Interviewer: A target phenylalanine, flanked by an aspartate and a histidine, lies against this nanobody's CDR3 loop. The target is a MurNAc-LAA domain-containing protein from Actinomycetes, possibly just one domain of it: MPMTNSPFTRRRALLAAAAGAGVAVAPWAASPALAATPRVYIDPGHGGTDSGATGNGLQEKTVTLNIALQVRNMLASYPVLVRMSRTTDITRSLTYRSDDANAWGATIFIAIHINAGGGTGFESFRYPGVGATTQRLHSLMHSNVIAGMRTVSAVTDRGQKTADFHVLRETAMPAVLTENLFIDTVSNANLLKNASFLTATARGHTNGILRFLGL

The starting nanobody is: QVQLQESGGGLVQPGGSLRLSCAASGFTFSSYYMSWVRQAPEKGLEWVSTISKRAISTYYKDSVKGRFTVSRDNAKNTLYLQMNSLKPEDAAQYYCARVPDLSGSPYHVPIELRGQGTQVTVSS

Predicted structure:
Amino acid sequence: MPMTNSPFTRRRALLAAAAGAGVAVAPWAASPALAATPRVYIDPGHGGTDSGATGNGLQEKTVTLNIALQVRNMLASYPVLVRMSRTTDITRSLTYRSDDANAWGATIFIAIHINAGGGTGFESFRYPGVGATTQRLHSLMHSNVIAGMRTVSAVTDRGQKTADFHVLRETAMPAVLTENLFIDTVSNANLLKNASFLTATARGHTNGILRFLGL
Amino acid sequence: QVQLQESGGGLVQPGGSLRLSCAASGFTFSSYYMSWVRQAPEKGLEWVSTISKRAISTYYKDSVKGRFTVSRDNAKNTLYLQMNSLKPEDAAQYYCARVPDLSGSPYHVPIELRGQGTQVTVSS
């Protein structure tokens, strides 16, 4: 049951019906462990009938899902809950992605995209005018993703930016969107076809998430 | 009736400048991202620039960055493109476009609506 106004403040046991000395923790007092467990929402861009950008034999929807599934798998050994907007090649509206994350009570929201438009390199986005918590998430995500990519290949750092993207505007928790190279630039597309590069990219995302959460 | 009307194109020499305008009507202009796209003869549409609803964020194709400036006046329902240091490769029919809500990349955006265009010609 998500809390809407404070991404960190939630809310959270019952010891049972012990006679006399027992203290029943009311069900609405939710165990502190569940209230404190971070909820990581991963949003692989596009999907289904929306291929996203295409180029050099790739579809954005396929690459974003590949990266996102690897991030989920890498997070599986940590004390976090992970939810994804999709885990297969299905269509998800922009409204579904933000509403689903909000209803689930995500601690942070990470959208994963591939860029187009003839540039090169990595960039990432936050919503304009957000507070320090989101700015810290953005900085950690950006630095860790580009560091991960650079374990495999030189990658141009296009910087941390702001944009009025739907999933950044309509989510109620700190949110970042990553643009992981340019699908229509041959050198970048060759890296996006490289399995080691995609794994390094996913590890960068995972490391940024863990650093933000203090895990 | 929803309309976009581009103007301000013309003939310039390399290194010259033009200012394009796009008058919008029939919709709430300030509720939409707007883009400039262009089409050279025998080529497809090429994204040039995008501006956010309140003009807080602007985005440019790498080849025009530093030379072109997108702006908007929401009180006048008008989008602008200031083009400086024009090159032969900038010659094209220029269109303004209304963009649906963005999912990601501001550089390759779906085009929901565009105008008739205005011609920019660059010749020595």

How should we read the results?

Designer: Every structure and outcome here is computed, and none has been checked by experiment. Numbering is sequential along each chain, not an antibody scheme. Each round alters the working design, the best binder so far.

Interviewer: What does Tyr33→Glu do in CDR1?

Designer: Tyr33 rests against target Asp164 and hydrogen-bonds to its backbone. With glutamate, predicted binding is much weaker, and no reliable pose emerges. Losing the ring and putting an acid beside another acid probably both hurt.

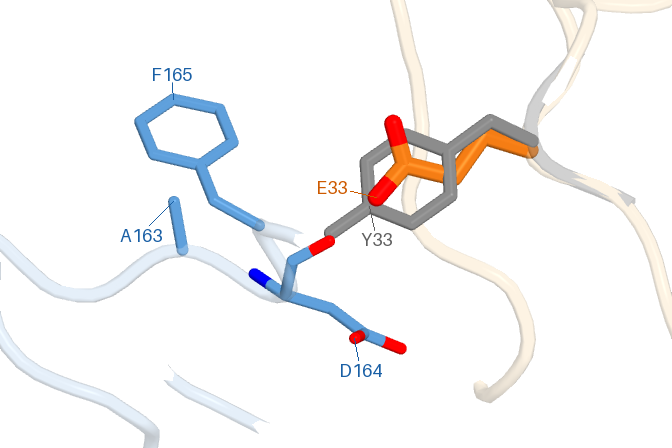
Tyr33→Glu laid onto the earlier pose near target Asp164, with the old side chain gray, the new one orange and target residues blue. The close-ups each come from a single predicted structure, whose polar contacts are dashed; the discussion ignores those that don't recur across predictions.

Interviewer: And Tyr33→Leu, at the same contact?

Designer: It comes out behind in the prediction, again without a dependable pose. Leucine is uncharged, so the flat ring itself may matter.

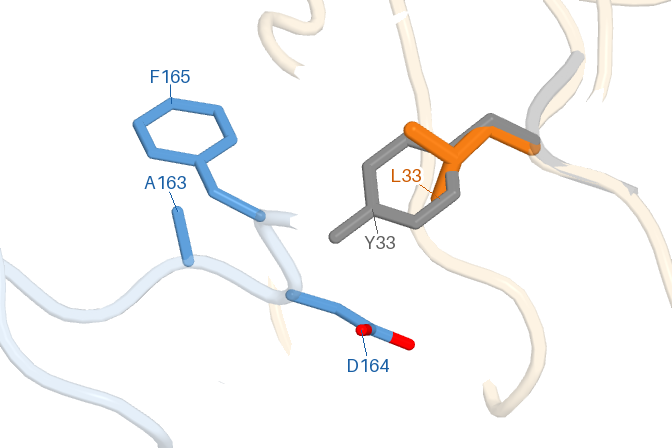
Tyr33→Leu laid onto the earlier pose, beside target Ala163, Asp164 and Phe165.

Interviewer: What about Tyr59→Phe in CDR2?

Designer: Tyr59 hydrogen-bonds to the backbone of target Thr162. Predicted binding is stronger with phenylalanine, and this becomes the working design. The ring lies against target Ala163 and Phe165, while binder Ser52, Ile56 and Ser57 gain contacts with target Asp164. Shedding the hydroxyl may let it settle onto nonpolar surface.

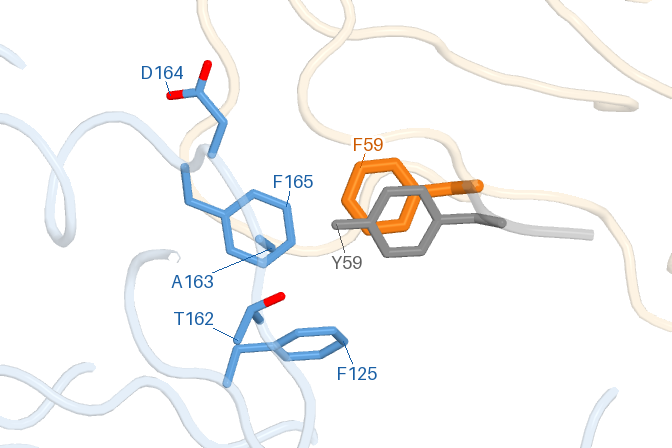
Tyr59→Phe with target Thr162, Ala163 and Phe165.

Interviewer: How do Gly104→Trp and Pro106→Trp fare together in CDR3?

Designer: Gly104 only grazes target His113, Phe165, Leu177 and Glu179, and Pro106 leans on that same Phe165. The pair falls far behind in the prediction, with no trustworthy pose. Crowding seems likely, though neither tryptophan can be blamed alone.

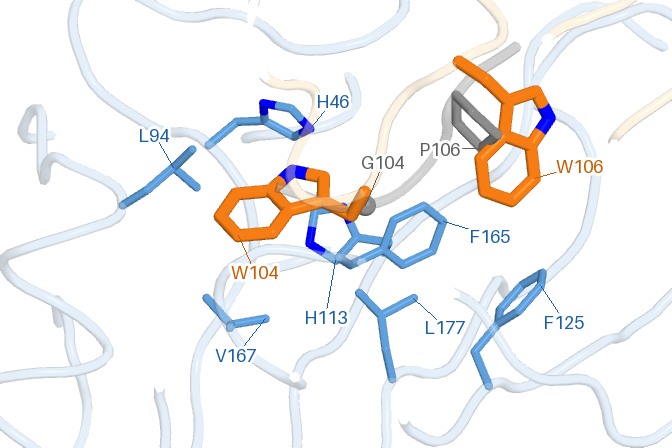
Gly104→Trp and Pro106→Trp among target His113, Phe125, Phe165 and Leu177.

Interviewer: What happens with Ser57→Ala?

Designer: This CDR2 serine touches target Ala163 and Asp164, hydrogen-bonding to the latter's backbone. Predicted binding is far weaker, and the binder cannot be placed reliably. The hydroxyl probably fastens the loop to that strand.

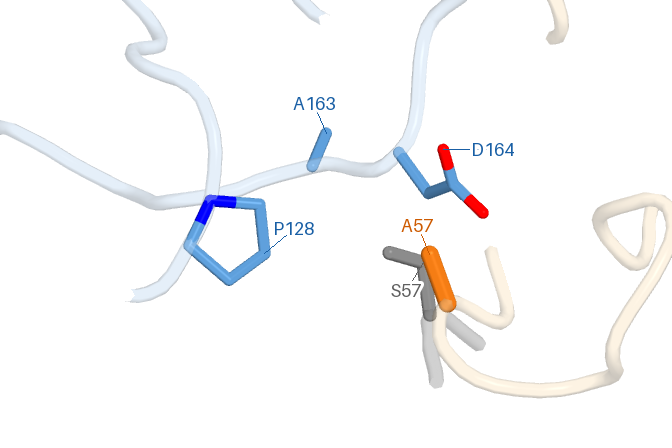
Ser57→Ala beside target Pro128, Ala163 and Asp164.

Interviewer: And Tyr107→Leu in CDR3?

Designer: Tyr107 lies against target Asn115, Ala116 and Phe182 and hydrogen-bonds to target Glu123. Leucine comes out behind in the prediction, its pose uncertain. It presumably misses tyrosine's reach or polar tip.

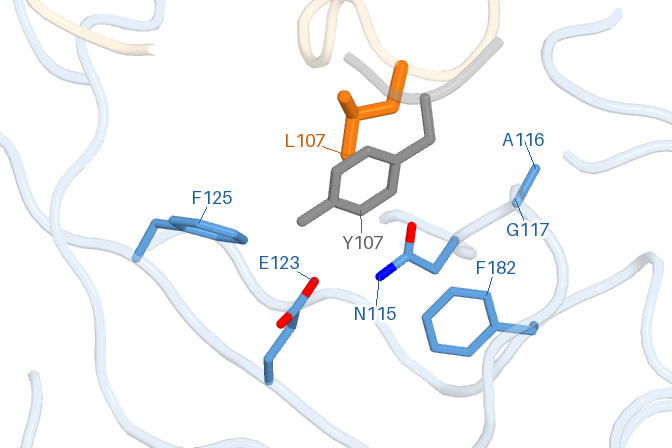
Tyr107→Leu near target Asn115, Ala116, Glu123 and Phe182.

Interviewer: Next door, what does His108→Met do?

Designer: His108 touches target Ala116. Predicted binding is essentially unchanged, so the working design keeps histidine. Methionine finds no lasting partner, and contacts elsewhere are both gained and lost, suggesting that this side chain contributes little.

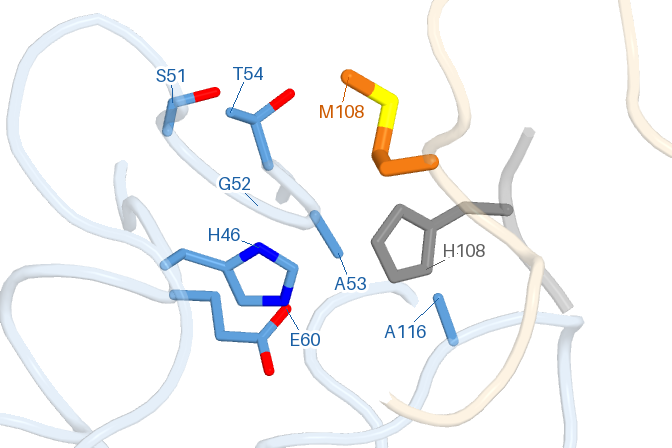
His108→Met near target Ala53 and Ala116.

Interviewer: What about Tyr33→Phe with Ser103→Glu?

Designer: Tyr33 bonds to the backbone of target Asp164. Ser103, in CDR3, touches target Leu94 and bonds through its own backbone to target His113. This round comes out far ahead in the prediction, and both substitutions are kept.

Phe33 rests on target Asp164. Glu103 fits against target His46, Leu94 and His113, hydrogen-bonds to the side chain and backbone of His46, and forms a salt bridge with target Arg97, despite the target's acidic Asp50 nearby. Filling that pocket plausibly helps, but the substitutions' shares cannot be separated.

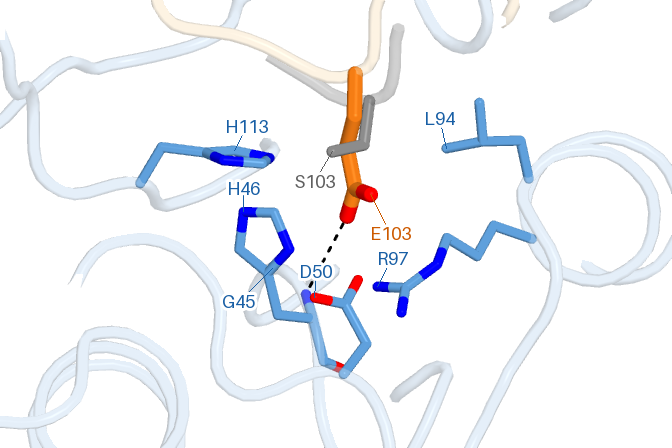
Ser103→Glu among target His46, Asp50, Leu94, Arg97 and His113.

Interviewer: How does Pro106→Asn fare?

Designer: Pro106 now sits against target Phe125 and Phe165. Predicted binding is much weaker with asparagine. The binder shifts, and Asn106 bonds to the backbone of target Ile114 while touching target Asn115 and Ala116. Proline's rigidity may be what holds the loop in shape.

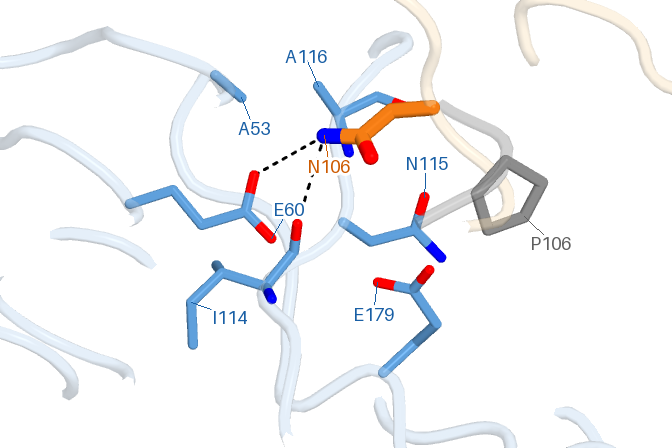
Pro106→Asn near target Ile114, Asn115 and Ala116, with the old binder laid onto the new pose.

Interviewer: And Glu103→His?

Designer: Glu103 has its bonds to target His46 and its bridge to target Arg97. Histidine comes out about level in the prediction, so glutamate stays. His103 still contacts target His46 and Leu94, which suggests that occupying this space can serve without the salt bridge.

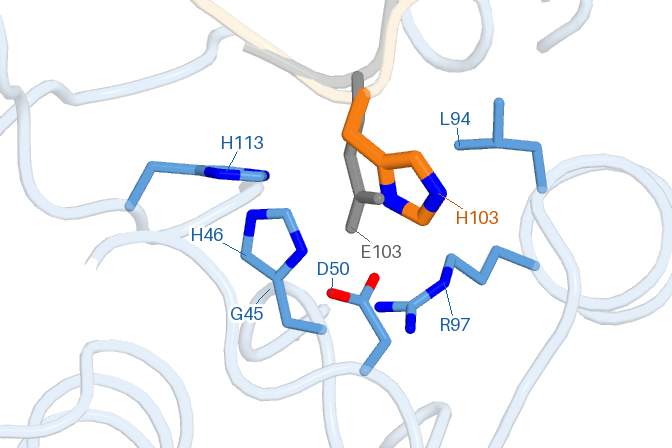
Glu103→His with target His46, Leu94 and Arg97.

Interviewer: What does Phe59→Met do?

Designer: At this point Phe59 touches target Ala163. Methionine makes predicted binding stronger and joins the working design. It reaches target Phe125 and Phe165, which binder Pro106 stops touching, and the binder's framework Asp62 regains a salt bridge with target Arg158. A flexible nonpolar chain may fit those rings more easily.

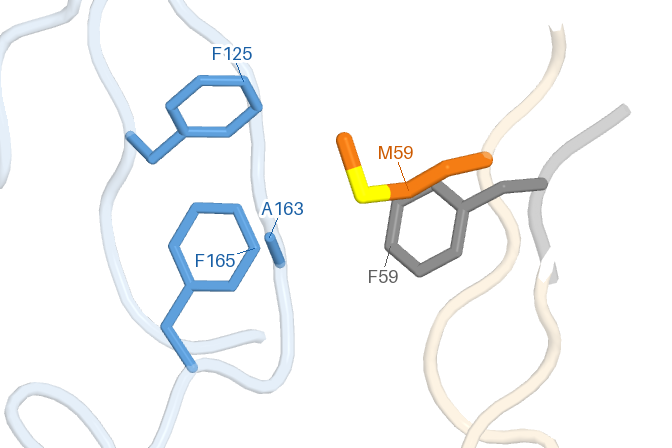
Phe59→Met beside target Phe125, Ala163 and Phe165.

Interviewer: What about Leu102→Ile with Ser105→Gly?

Designer: In CDR3, Leu102 leans on target Phe165 and pairs backbone to backbone with target His166, while Ser105's backbone bonds to target Glu179. The variant lands far behind in the prediction. Those contacts all survive, so they don't explain it. Altered branching or a looser loop might.

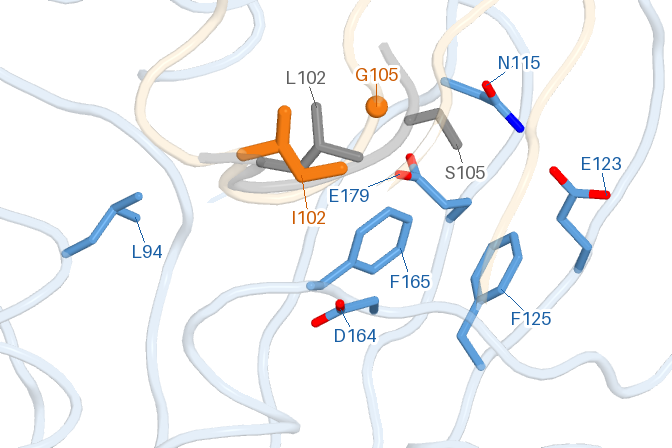
Leu102→Ile and Ser105→Gly near target Phe165 and Glu179.

Interviewer: And Phe33→His with Leu102→Met?

Designer: Phe33 touches target Asp164, and Leu102 meets target Phe165 and His166. Predicted binding is weaker. The replacements keep the same partners, leaving both the cause and the responsible substitution unclear.

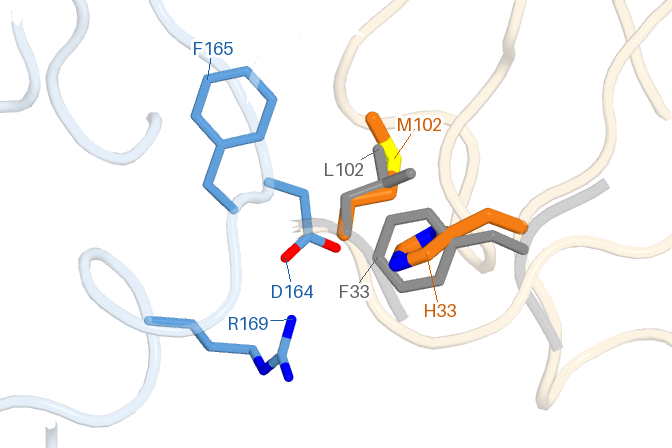
Phe33→His and Leu102→Met beside target Asp164, Phe165 and Arg169.

Interviewer: What happens with Asp101→Gly?

Designer: This CDR3 aspartate touches target Leu94, hydrogen-bonds to target His166 and forms a salt bridge with target Arg169. Without it, predicted binding is far weaker and no convincing pose appears. Glycine removes the side chain behind those interactions and probably loosens the loop too.

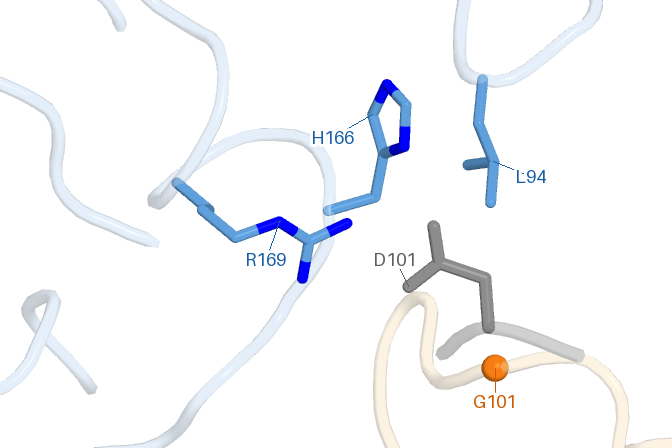
Asp101→Gly with target Leu94, His166 and Arg169.

Interviewer: How about Glu103→Asp?

Designer: Glu103 spans target His46, Leu94, Arg97 and His113. Aspartate comes out behind in the prediction. It still meets Leu94 and His113 and remains near target Asp50, but loses His46 and the Arg97 bridge. The shorter acid seems to bear the repulsion without reaching the compensating partners.

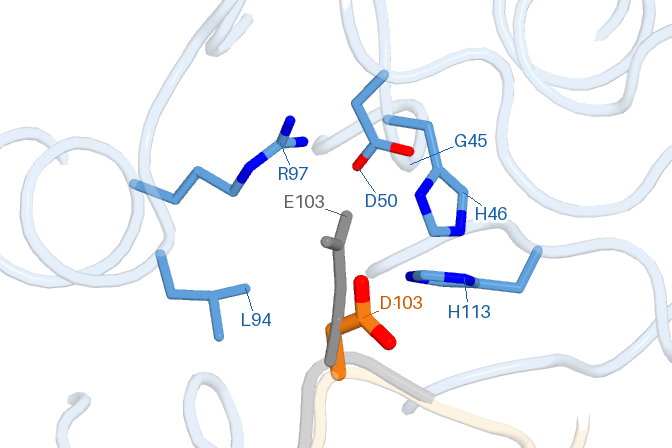
Glu103→Asp among target His46, Asp50, Arg97 and His113.

Interviewer: And Ser57→Asp with Glu103→Lys?

Designer: Ser57 bonds to the backbone of target Asp164, and Glu103 pairs with target Arg97. Predicted binding is much weaker, with no reliable pose. Each substitution could bring like charges together, so either or both may be responsible.

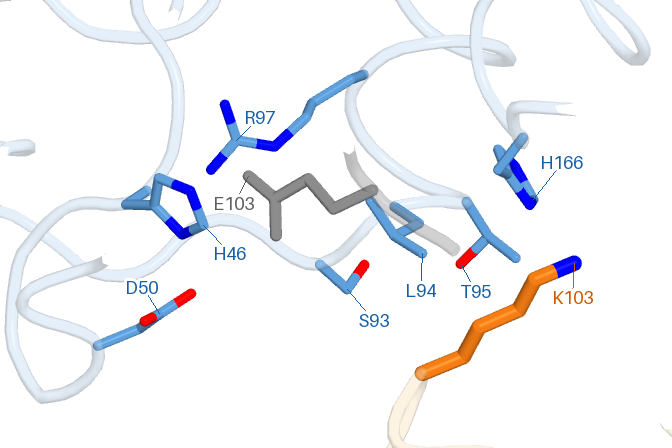
Glu103→Lys laid onto the earlier pose, near target His46, Asp50 and Arg97.

Interviewer: What does Gly104→Leu do?

Designer: Gly104 just brushes target His113, Phe165, Leu177 and Glu179. Leucine falls far behind in the prediction, and the pose is unresolved. As with tryptophan here, there is probably too little room for a bulky side chain.

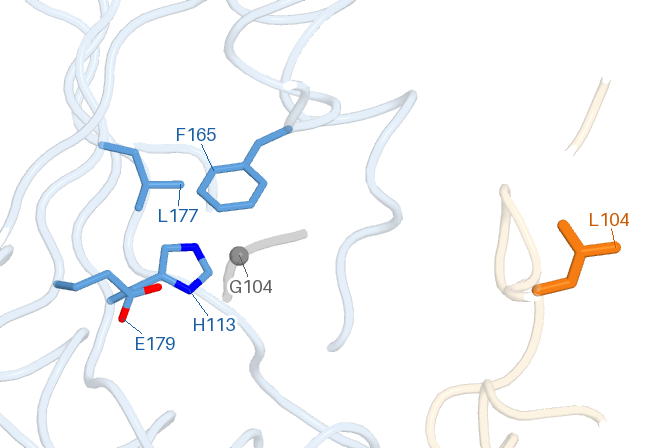
Gly104→Leu laid onto the earlier pose, among target His113, Phe165, Leu177 and Glu179.

Interviewer: Which design is best overall?

Designer: The one carrying Tyr33→Phe, Tyr59→Met and Ser103→Glu. Its predicted binding is far stronger than the starting design's, and its interface is modelled with confidence: QVQLQESGGGLVQPGGSLRLSCAASGFTFSSYFMSWVRQAPEKGLEWVSTISKRAISTMYKDSVKGRFTVSRDNAKNTLYLQMNSLKPEDAAQYYCARVPDLEGSPYHVPIELRGQGTQVTVSS

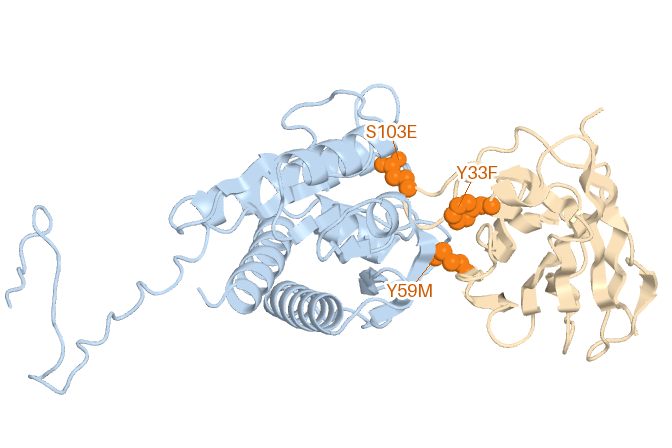
The final complex, with the target pale blue, the binder pale orange and side chains that differ from the start as orange spheres.

Interviewer: So what does this target want from a binder?

Designer: Along the target strand containing Asp164 and Phe165, the predictions favor a phenyl ring at binder position 33, serine's hydroxyl at 57 and a flexible nonpolar methionine at 59.

In CDR3 they favor aspartate at 101, facing target His166 and Arg169, and a side chain at 103 that reaches target His46, as glutamate and histidine do. They also favor keeping binder Gly104, Pro106 and Tyr107. Binder Leu102 and Ser105 look worth keeping, though they change only in paired substitutions, while position 108 tolerates methionine.

The predictions disfavor bulk at binder position 104, a shortened acid at 103, and glutamate or leucine at 33. More tentatively, they warn against placing like charges opposite target Asp164 or Arg97.